Side-chain changes in a nanobody designed against formate dehydrogenase

The target is formate dehydrogenase from Gammaproteobacteria, or possibly one domain of it.

Target sequence: MSHRTQNLIKMINQIADHTPLKDGDEKAAEVVAAHIQKFWAQPMRADIKHYLETDGSELNVLAAKAVRLL

Starting nanobody, numbered sequentially along the chain: QVQLVESGGGLVQAGDSLRLSCAASGRDFSEYYLGWFRQAPGKERERVASIWGGSGDTDYADSVKGRFTISRDNAKRTLYLQMNTLKPEDTAVYYCAAKRGRSGHYWGQGTQVTVSS

Predicted starting complex, target first:
């Protein structure tokens, strides 16, 4: 796994960890996904999607749900 | 440490079902990220299904959603993959994995699944 992908995993896990769950997991996943769609370049989004398709084990549950929505 | 042994693979026809098992040795299975992966000749290994150890949440690759079901039996330390409505594109070596933290990455030897048309 490349250093770039490792950094993307850390970033999305941190975003997910700081996203409130008060409105439910699905809404929280949408908030994380919207952040990524707004602020991550297309190659970064492609890399994290590919990681979920081939491994995904280092993503926390909310991060993985968010990647599924991209 | 954990040792993983897959079983249940074989040659079947399209539309058939198979159930794969992954037996784990060791004491602590319930907190691992558990997954089934597959690799067809000339292709990159892909994730098929996973269970997060803490929450028990599951996730499936789009290509198998609705056809495959991952499950586990913590008392028997066994991970299962029920594969229904098999298609030729499901042909691959299937691996189970158990992962926990940076140092707890364990893979089985793999079991061949071949689906003929």
């Amino acid at each position: 796994m490349s250093h770039r992908t490792q950094n993307l995993i850390k970033m999305i896990n941190q975003i997910a960890d700081h996203t409130p769950l008060k409105d439910g997991d699905e809404k929280a996943a949408e908030v994380v996904a919207a952040h990524i769609q707004k602020f991550w370049a297309q190659p970064m989004r492609a890399d994290i999607k590919h990681y979920l398709e081939t491994d995904g084990s280092e993503l926390n549950v909310l991060a993985a749900k968010a990647v599924r929505l991209l | 440490q954990v040792q993983l042994v897959e079983s249940g693979g074989g040659l079947v026809q399209a539309g058939d079902s198979l159930r794969l098992s992954c037996a784990a040795s060791g004491r602590d299975f319930s907190e691992y990220y558990l997954g089934w992966f597959r690799q067809a000749p000339g292709k990159e290994r892909e994730r098929v299904a996973s269970i997060w150890g803490g929450s028990g949440d599951t996730d499936y690759a789009d290509s198998v959603k609705g056809r495959f079901t991952i499950s586990r039996d913590n008392a028997k330390r066994t991970l299962y993959l029920q594969m229904n409505t098999l298609k030729p594109e499901d042909t691959a070596v299937y691996y189970c994995a158990a992962k926990r933290g940076r140092s707890g990455h364990y893979w089985g030897q793999g079991t061949q699944v071949t689906v003929s048309s």

Nothing here is measured: every structure and every effect on binding is a computed prediction.

The first variant is K99Y, in the binder's CDR3, where the lysine forms a salt bridge with target D55 and packs against target S57. It is predicted to bind far worse, and the starting sequence remains the working design. The model cannot place the variant on the target with confidence. A plausible reason is that a rigid, neutral ring is a poor substitute for a slender chain that carries a positive charge to an acidic loop.

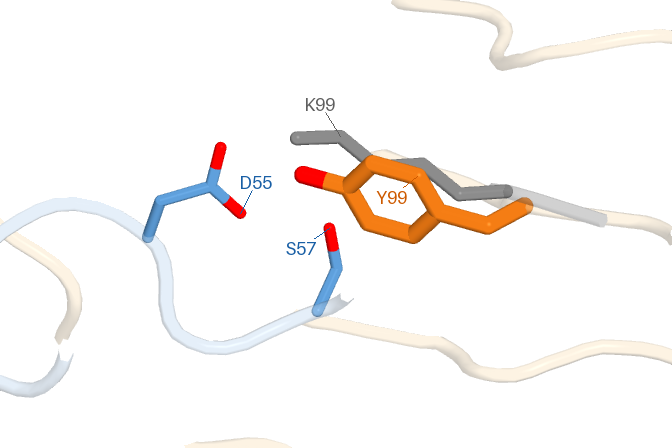
K99Y overlaid on the earlier design's pose near target D55 and S57, with the old side chain in gray, the new one in orange and target residues in blue. Dashes in these pictures mark polar contacts in a single prediction; the text counts only contacts that most of the models share.

K99R replaces the same lysine, the partner of target D55 and S57, with arginine. The mutation is computed to be strongly unfavorable and is dropped. Again no reliable pose emerges. Positive charge alone is evidently not enough, and the broad guanidinium group may not fit where lysine's small amino group does.

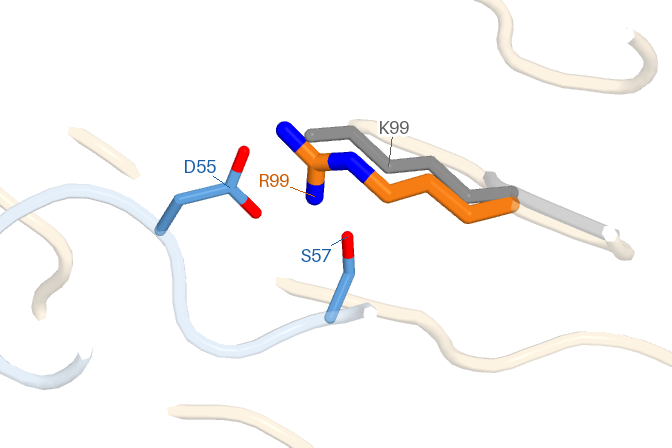
K99R overlaid on the earlier design's pose, beside target D55 and S57.

In CDR2, D59R changes an aspartate that lies against target R68 and forms a salt bridge with it. By the model, this variant is much less likely to bind, so the aspartate stays. Its position on the target is uncertain, but the chemistry suggests a cause: an attractive ion pair would become two arginines facing each other.

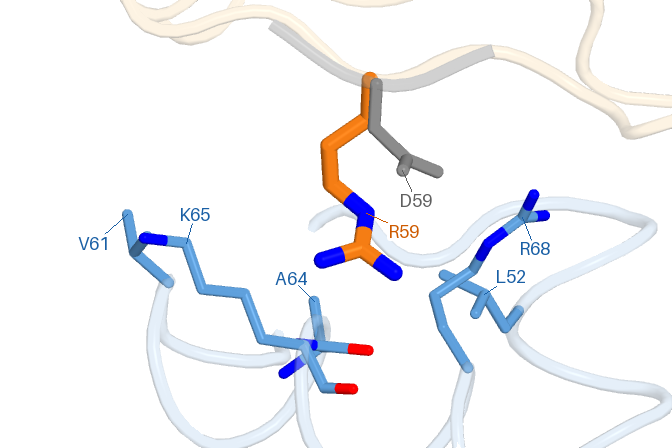
D59R overlaid on the earlier design's pose, with target L52, V61, A64, K65 and R68.

D59S+K99Y alters both of these binder residues, the one paired with target R68 and the one paired with target D55. The combination is predicted to bind far worse and is discarded. It yields no dependable complex. Neither replacement can form a salt bridge, but since K99Y is already damaging alone, the result says little about the serine.

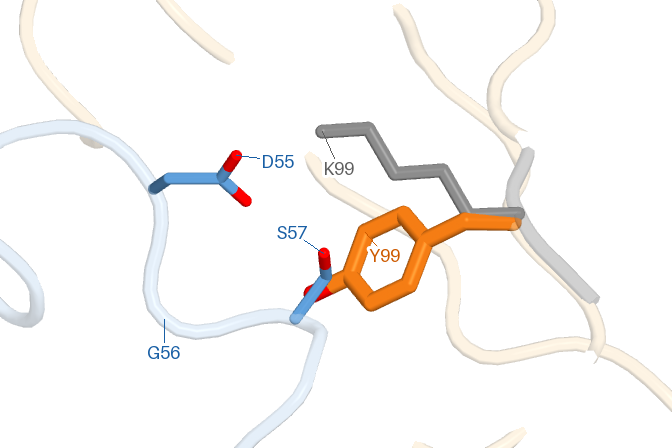
K99Y from the double variant, overlaid on the earlier design's pose near target D55, G56 and S57.

R102T changes a CDR3 arginine that has no persistent contact with the target. The variant is predicted to bind better and becomes the working design. The threonine makes no lasting contact either, and the differences appear elsewhere. Binder K99 gives up its salt bridge to target D55 and packs against target E58, while binder D57 comes near the like charge of target D25. These shifts do not clearly explain the gain, which may come indirectly from the way CDR3 settles.

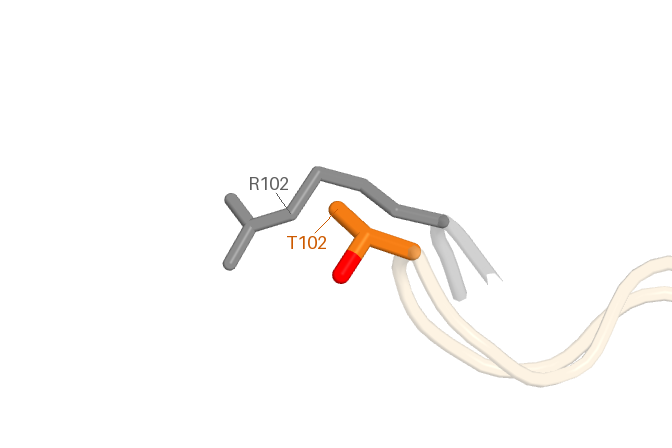
R102T, with no target residue close enough to be drawn.

Y33Q+W52F changes two aromatic residues of the binder. Y33, in CDR1, now rests on target S57, while W52, in CDR2, hydrogen-bonds to the backbone of target L59 and packs against target V61 and A64. The pair is computed to be highly unfavorable and is not kept. No trustworthy pose is found. Glutamine lacks a flat ring, and phenylalanine lacks tryptophan's size and its NH donor, so either mutation could be responsible.

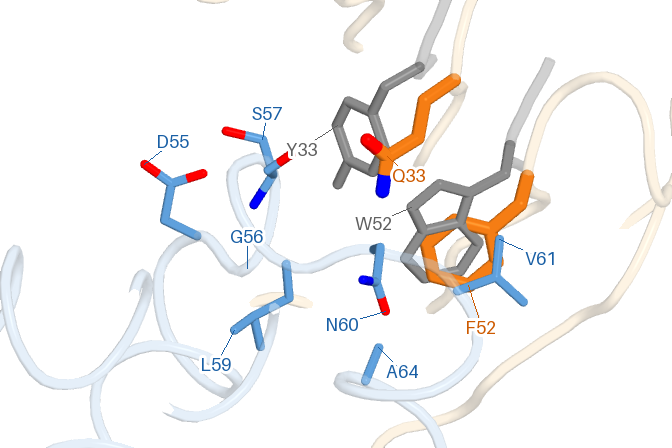
Y33Q+W52F, with the target loop from D55 to N60 and nearby V61 and A64.

Y33F removes only the hydroxyl from the tyrosine resting on target S57. This variant is more likely to bind, by the model, and it is carried forward with R102T. The phenylalanine packs against both G56 and S57 of the target. The tyrosine's hydrogen bond to the backbone of target D55, present at the start, had already gone, so the hydroxyl probably had little to offer. Glycine has no side chain and leaves its backbone open to a flat ring.

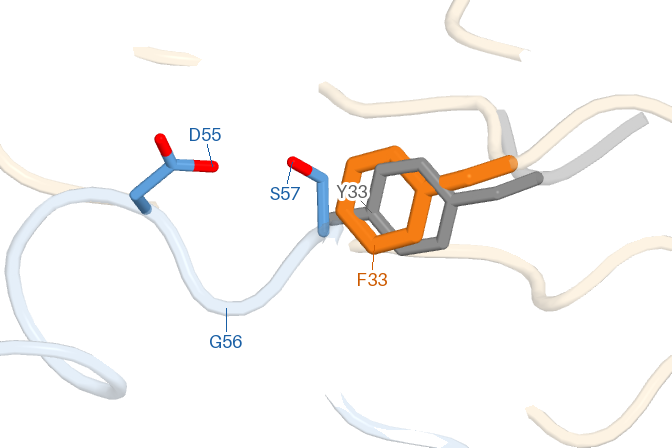
Y33F beside target D55, G56 and S57.

S55D, in the binder's CDR2, replaces a serine that only grazes target V61. Predicted binding is far worse, and the serine is retained. The aspartate makes the same marginal contact, while binder F33 loses its packing on target G56. The contacts do not account for so large an effect. One possibility is that another negative charge, close in sequence to binder D57 and D59, disturbs the loop.

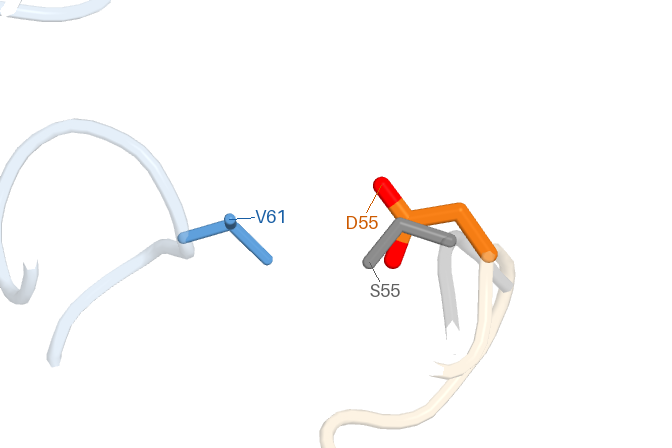
The binder mutation S55D next to target V61.

In D59Q+K99L, one mutation replaces the binder aspartate paired with target R68. The other replaces the lysine, which by now hydrogen-bonds to target S57, packs on S57 and E58, and forms a salt bridge with E58. The model rates the variant much less likely to bind, and it is set aside. It has no well-defined placement. Losing an ion pair at each site is a reasonable explanation, although the effects cannot be separated here.

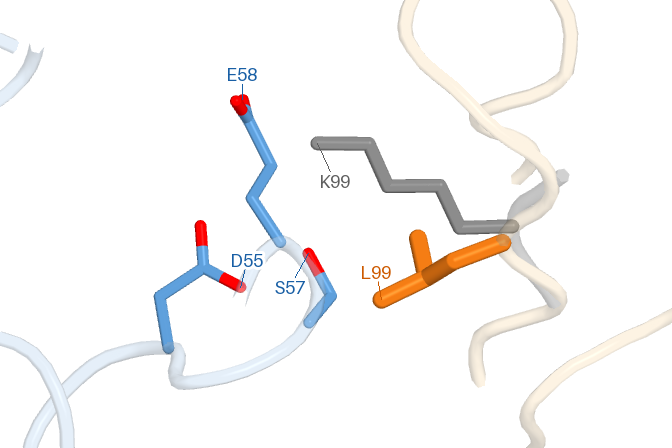
K99L from the double variant, overlaid on the earlier design's pose near target D55, S57 and E58.

F33P+S55N changes the binder ring that covers target G56 and S57, together with the serine at the edge of target V61. The result is computed to be very unfavorable, leaving the working design as it is. The model settles on no clear pose. Proline would remove the aromatic surface and constrain the backbone, but the asparagine may also contribute.

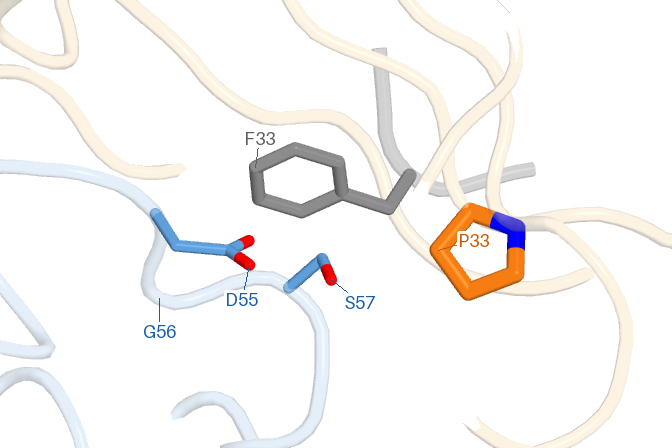
F33P from the double variant, with target D55, G56 and S57.

S55R+K99E mutates the binder serine that brushes target V61 and the lysine that engages target S57 and E58. This variant is predicted to bind far worse and is rejected. It cannot be placed reliably. Glutamate at binder position 99 would face the like charge of target E58, a likely source of repulsion, while the arginine's own effect is unknown.

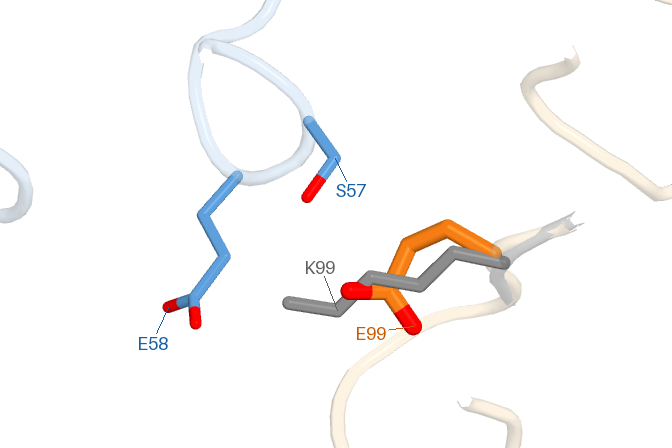
K99E from the double variant, overlaid on the earlier design's pose beside target S57 and E58.

D59E lengthens by one methylene group the binder side chain that packs and pairs with target R68. The mutation is computed to be strongly unfavorable and is not adopted. The model gives no convincing complex. Because the charge is unchanged, the site appears sensitive to the reach or flexibility of the side chain.

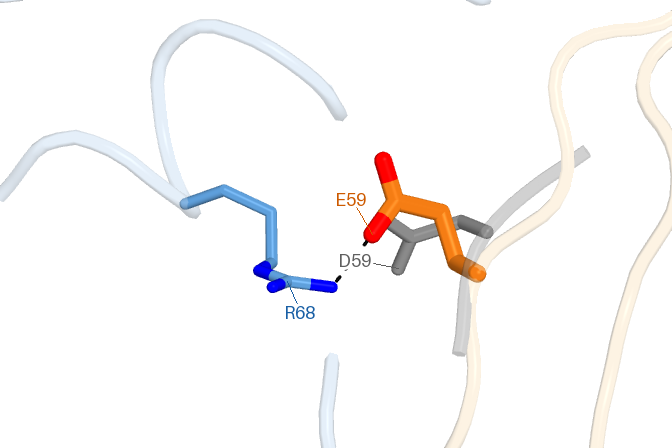
D59E beside target R68.

D28S+F33W makes two changes in CDR1, where the aspartate has no regular target contact and the phenylalanine lies on target G56 and S57. The variant is predicted to bind better and takes over as the working design. The serine remains out of steady contact, and the tryptophan packs on the same target residues as before. A broader ring may cover the loop more fully, or the removal of a negative charge may help indirectly. Neither mutation can be credited alone.

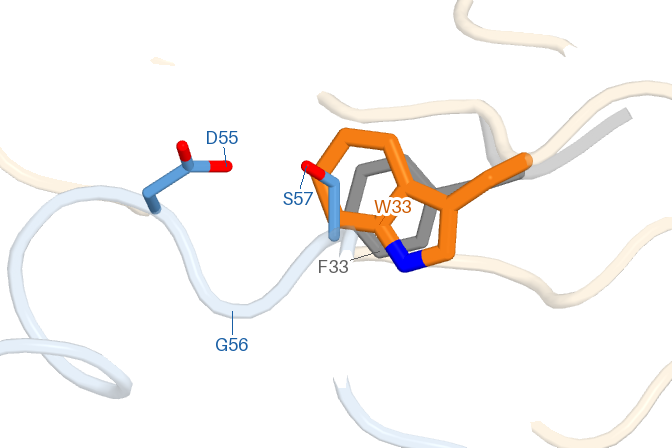
F33W from the double variant, with target D55, G56 and S57.

W33I+S55W exchanges the binder tryptophan on target G56 and S57 for isoleucine, and puts a tryptophan in place of the serine bordering target V61. By the model, binding becomes much less likely, and neither change is kept. The variant has no dependable pose. A branched aliphatic chain may lie poorly against the loop, or the added bulk may crowd CDR2.

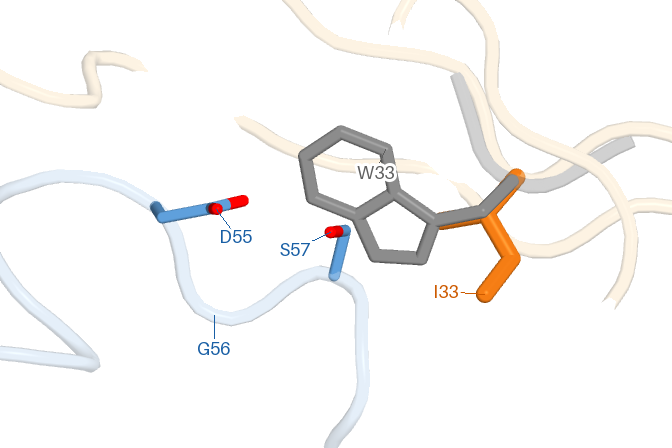
W33I from the double variant, overlaid on the earlier design's pose near target D55, G56 and S57.

D57N concerns a CDR2 aspartate that, in the working design, packs on target V61 and forms a salt bridge with target K65. The variant is predicted to bind far worse, so the aspartate remains. Asparagine preserves the packing on V61 but loses the salt bridge. Since the two side chains have nearly the same shape, the result points to the negative charge as the important feature.

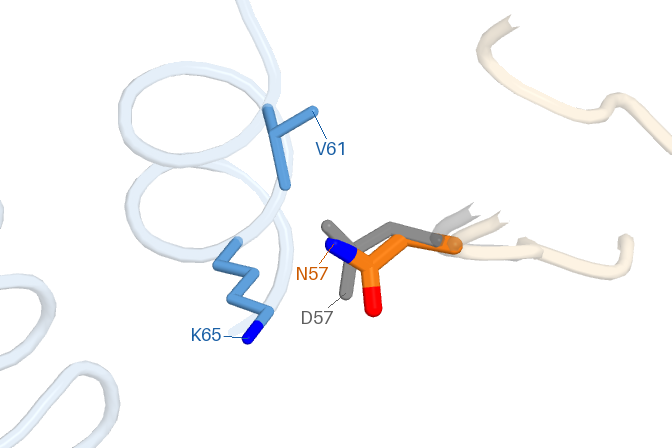
D57N with target V61 and K65.

D59E is tried again, now in the design carrying S28 and W33, where binder D59 still packs against target R68 and pairs with its charge. It is computed to be highly unfavorable here too and is dropped. This time a pose is obtained, and the glutamate keeps both the packing and the salt bridge. The contacts therefore do not explain the loss. The longer chain may reach R68 only at some cost in geometry or flexibility.

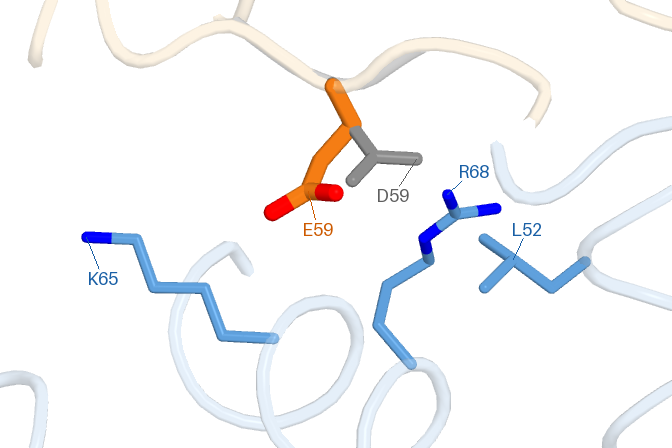
D59E with target L52, K65 and R68.

K99L, on its own, replaces the binder lysine that packs on target S57 and E58 and forms a salt bridge with the latter. The model makes this variant far less likely to bind, and the lysine is kept. No clear placement results. Leucine offers hydrocarbon surface but neither the reach nor the charge of lysine. Taken with the tyrosine and arginine variants, this suggests that the site needs both a narrow chain and a positive tip.

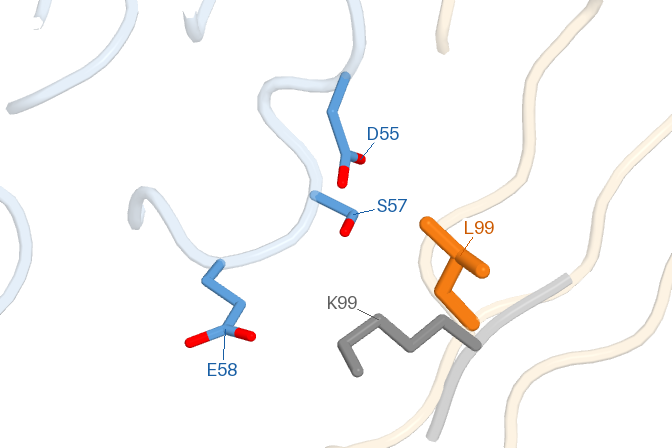
K99L overlaid on the earlier design's pose, near target D55, S57 and E58.

D59Q, also made singly, puts a neutral amide in place of the binder carboxylate paired with target R68. It is predicted to bind far worse and is not carried forward. The glutamine packs on target A64 and R68 and hydrogen-bonds to the backbone of A64, and binder W33 gains contact with target D55. The salt bridge to R68 is gone, however, as are the hydrogen bond from binder W52 to the backbone of target L59 and the salt bridge from binder D57 to target K65. The mutation seems to unsettle the neighboring CDR2 contacts by more than the new ones repay.

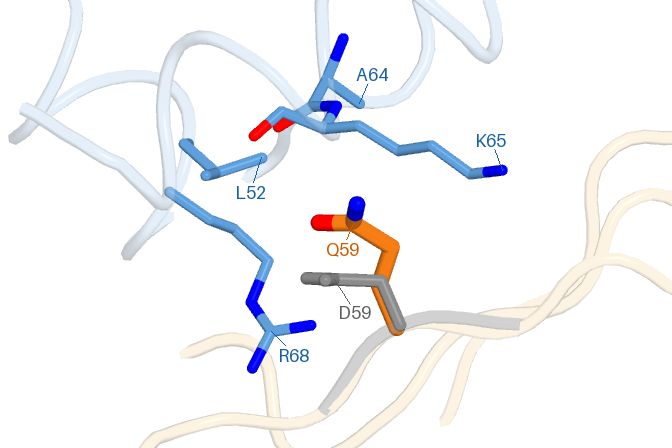
D59Q with target L52, A64, K65 and R68.

S55L+D59S changes the binder serine that skims target V61 and the aspartate paired with target R68. The combination is computed to be very unfavorable, and the working design stands. The model cannot locate it on the target with assurance. Loss of the aspartate would fit the other results at binder position 59, though the leucine may share the blame.

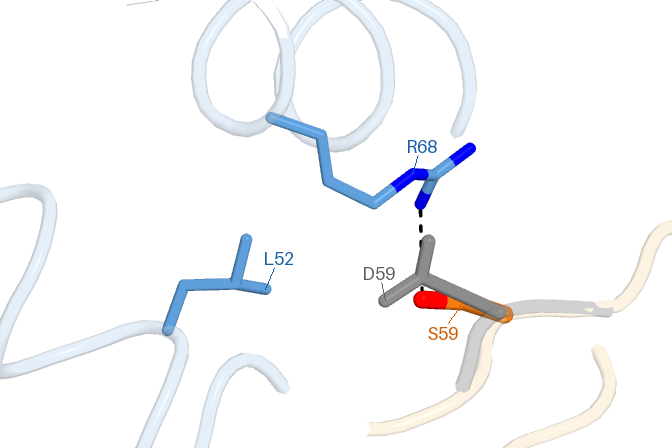
D59S from the double variant, with target L52 and R68.

The best design overall carries D28S+Y33W+R102T. It is predicted to bind far better than the starting nanobody, and its interface is modelled with confidence.

Final sequence: QVQLVESGGGLVQAGDSLRLSCAASGRSFSEYWLGWFRQAPGKERERVASIWGGSGDTDYADSVKGRFTISRDNAKRTLYLQMNTLKPEDTAVYYCAAKRGTSGHYWGQGTQVTVSS

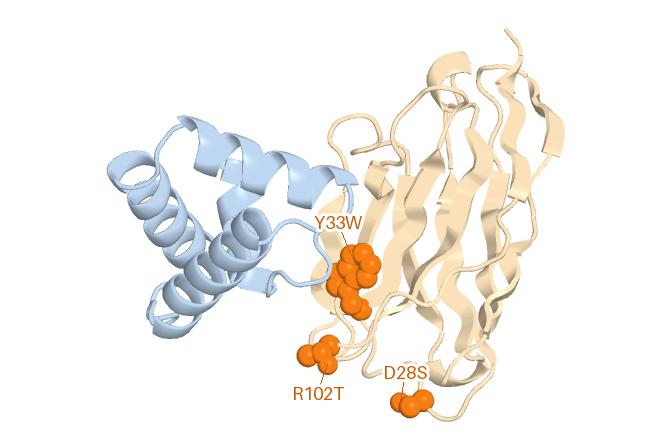
The final complex, with the target in pale blue, the binder in pale orange and the side chains that differ from the start as orange spheres.

Against this target, the predictions favor a binder that matches a basic helix face and an adjoining acidic loop. On the helix, they favor aspartate at binder positions 57 and 59, paired with target K65 and R68 respectively. Binder W52 lies on target N60, V61 and A64 and hydrogen-bonds to the backbone of target L59, although it is never varied alone. On the loop, they favor lysine at binder position 99, paired with target E58, and an aromatic ring at position 33 over target G56 and S57. Phenylalanine is preferred there to tyrosine, and tryptophan does well in company with D28S. Threonine is preferred to arginine at binder position 102, for reasons the contacts leave open.

Other modelled contacts are untested by mutation. Binder H105 hydrogen-bonds to target D55 and S57. In the framework, F37 packs on target D55, E44 engages target H50 and T54, R47 meets target L52 and E53, and Y60 and D62 hold target R68.

The predictions argue against neutralizing binder D57, against neutralizing, reversing or lengthening D59, and against replacing K99, even with arginine. They also favor leaving the small serine at binder position 55 and keeping a ring at position 33, although most of the evidence for these two preferences comes from paired mutations.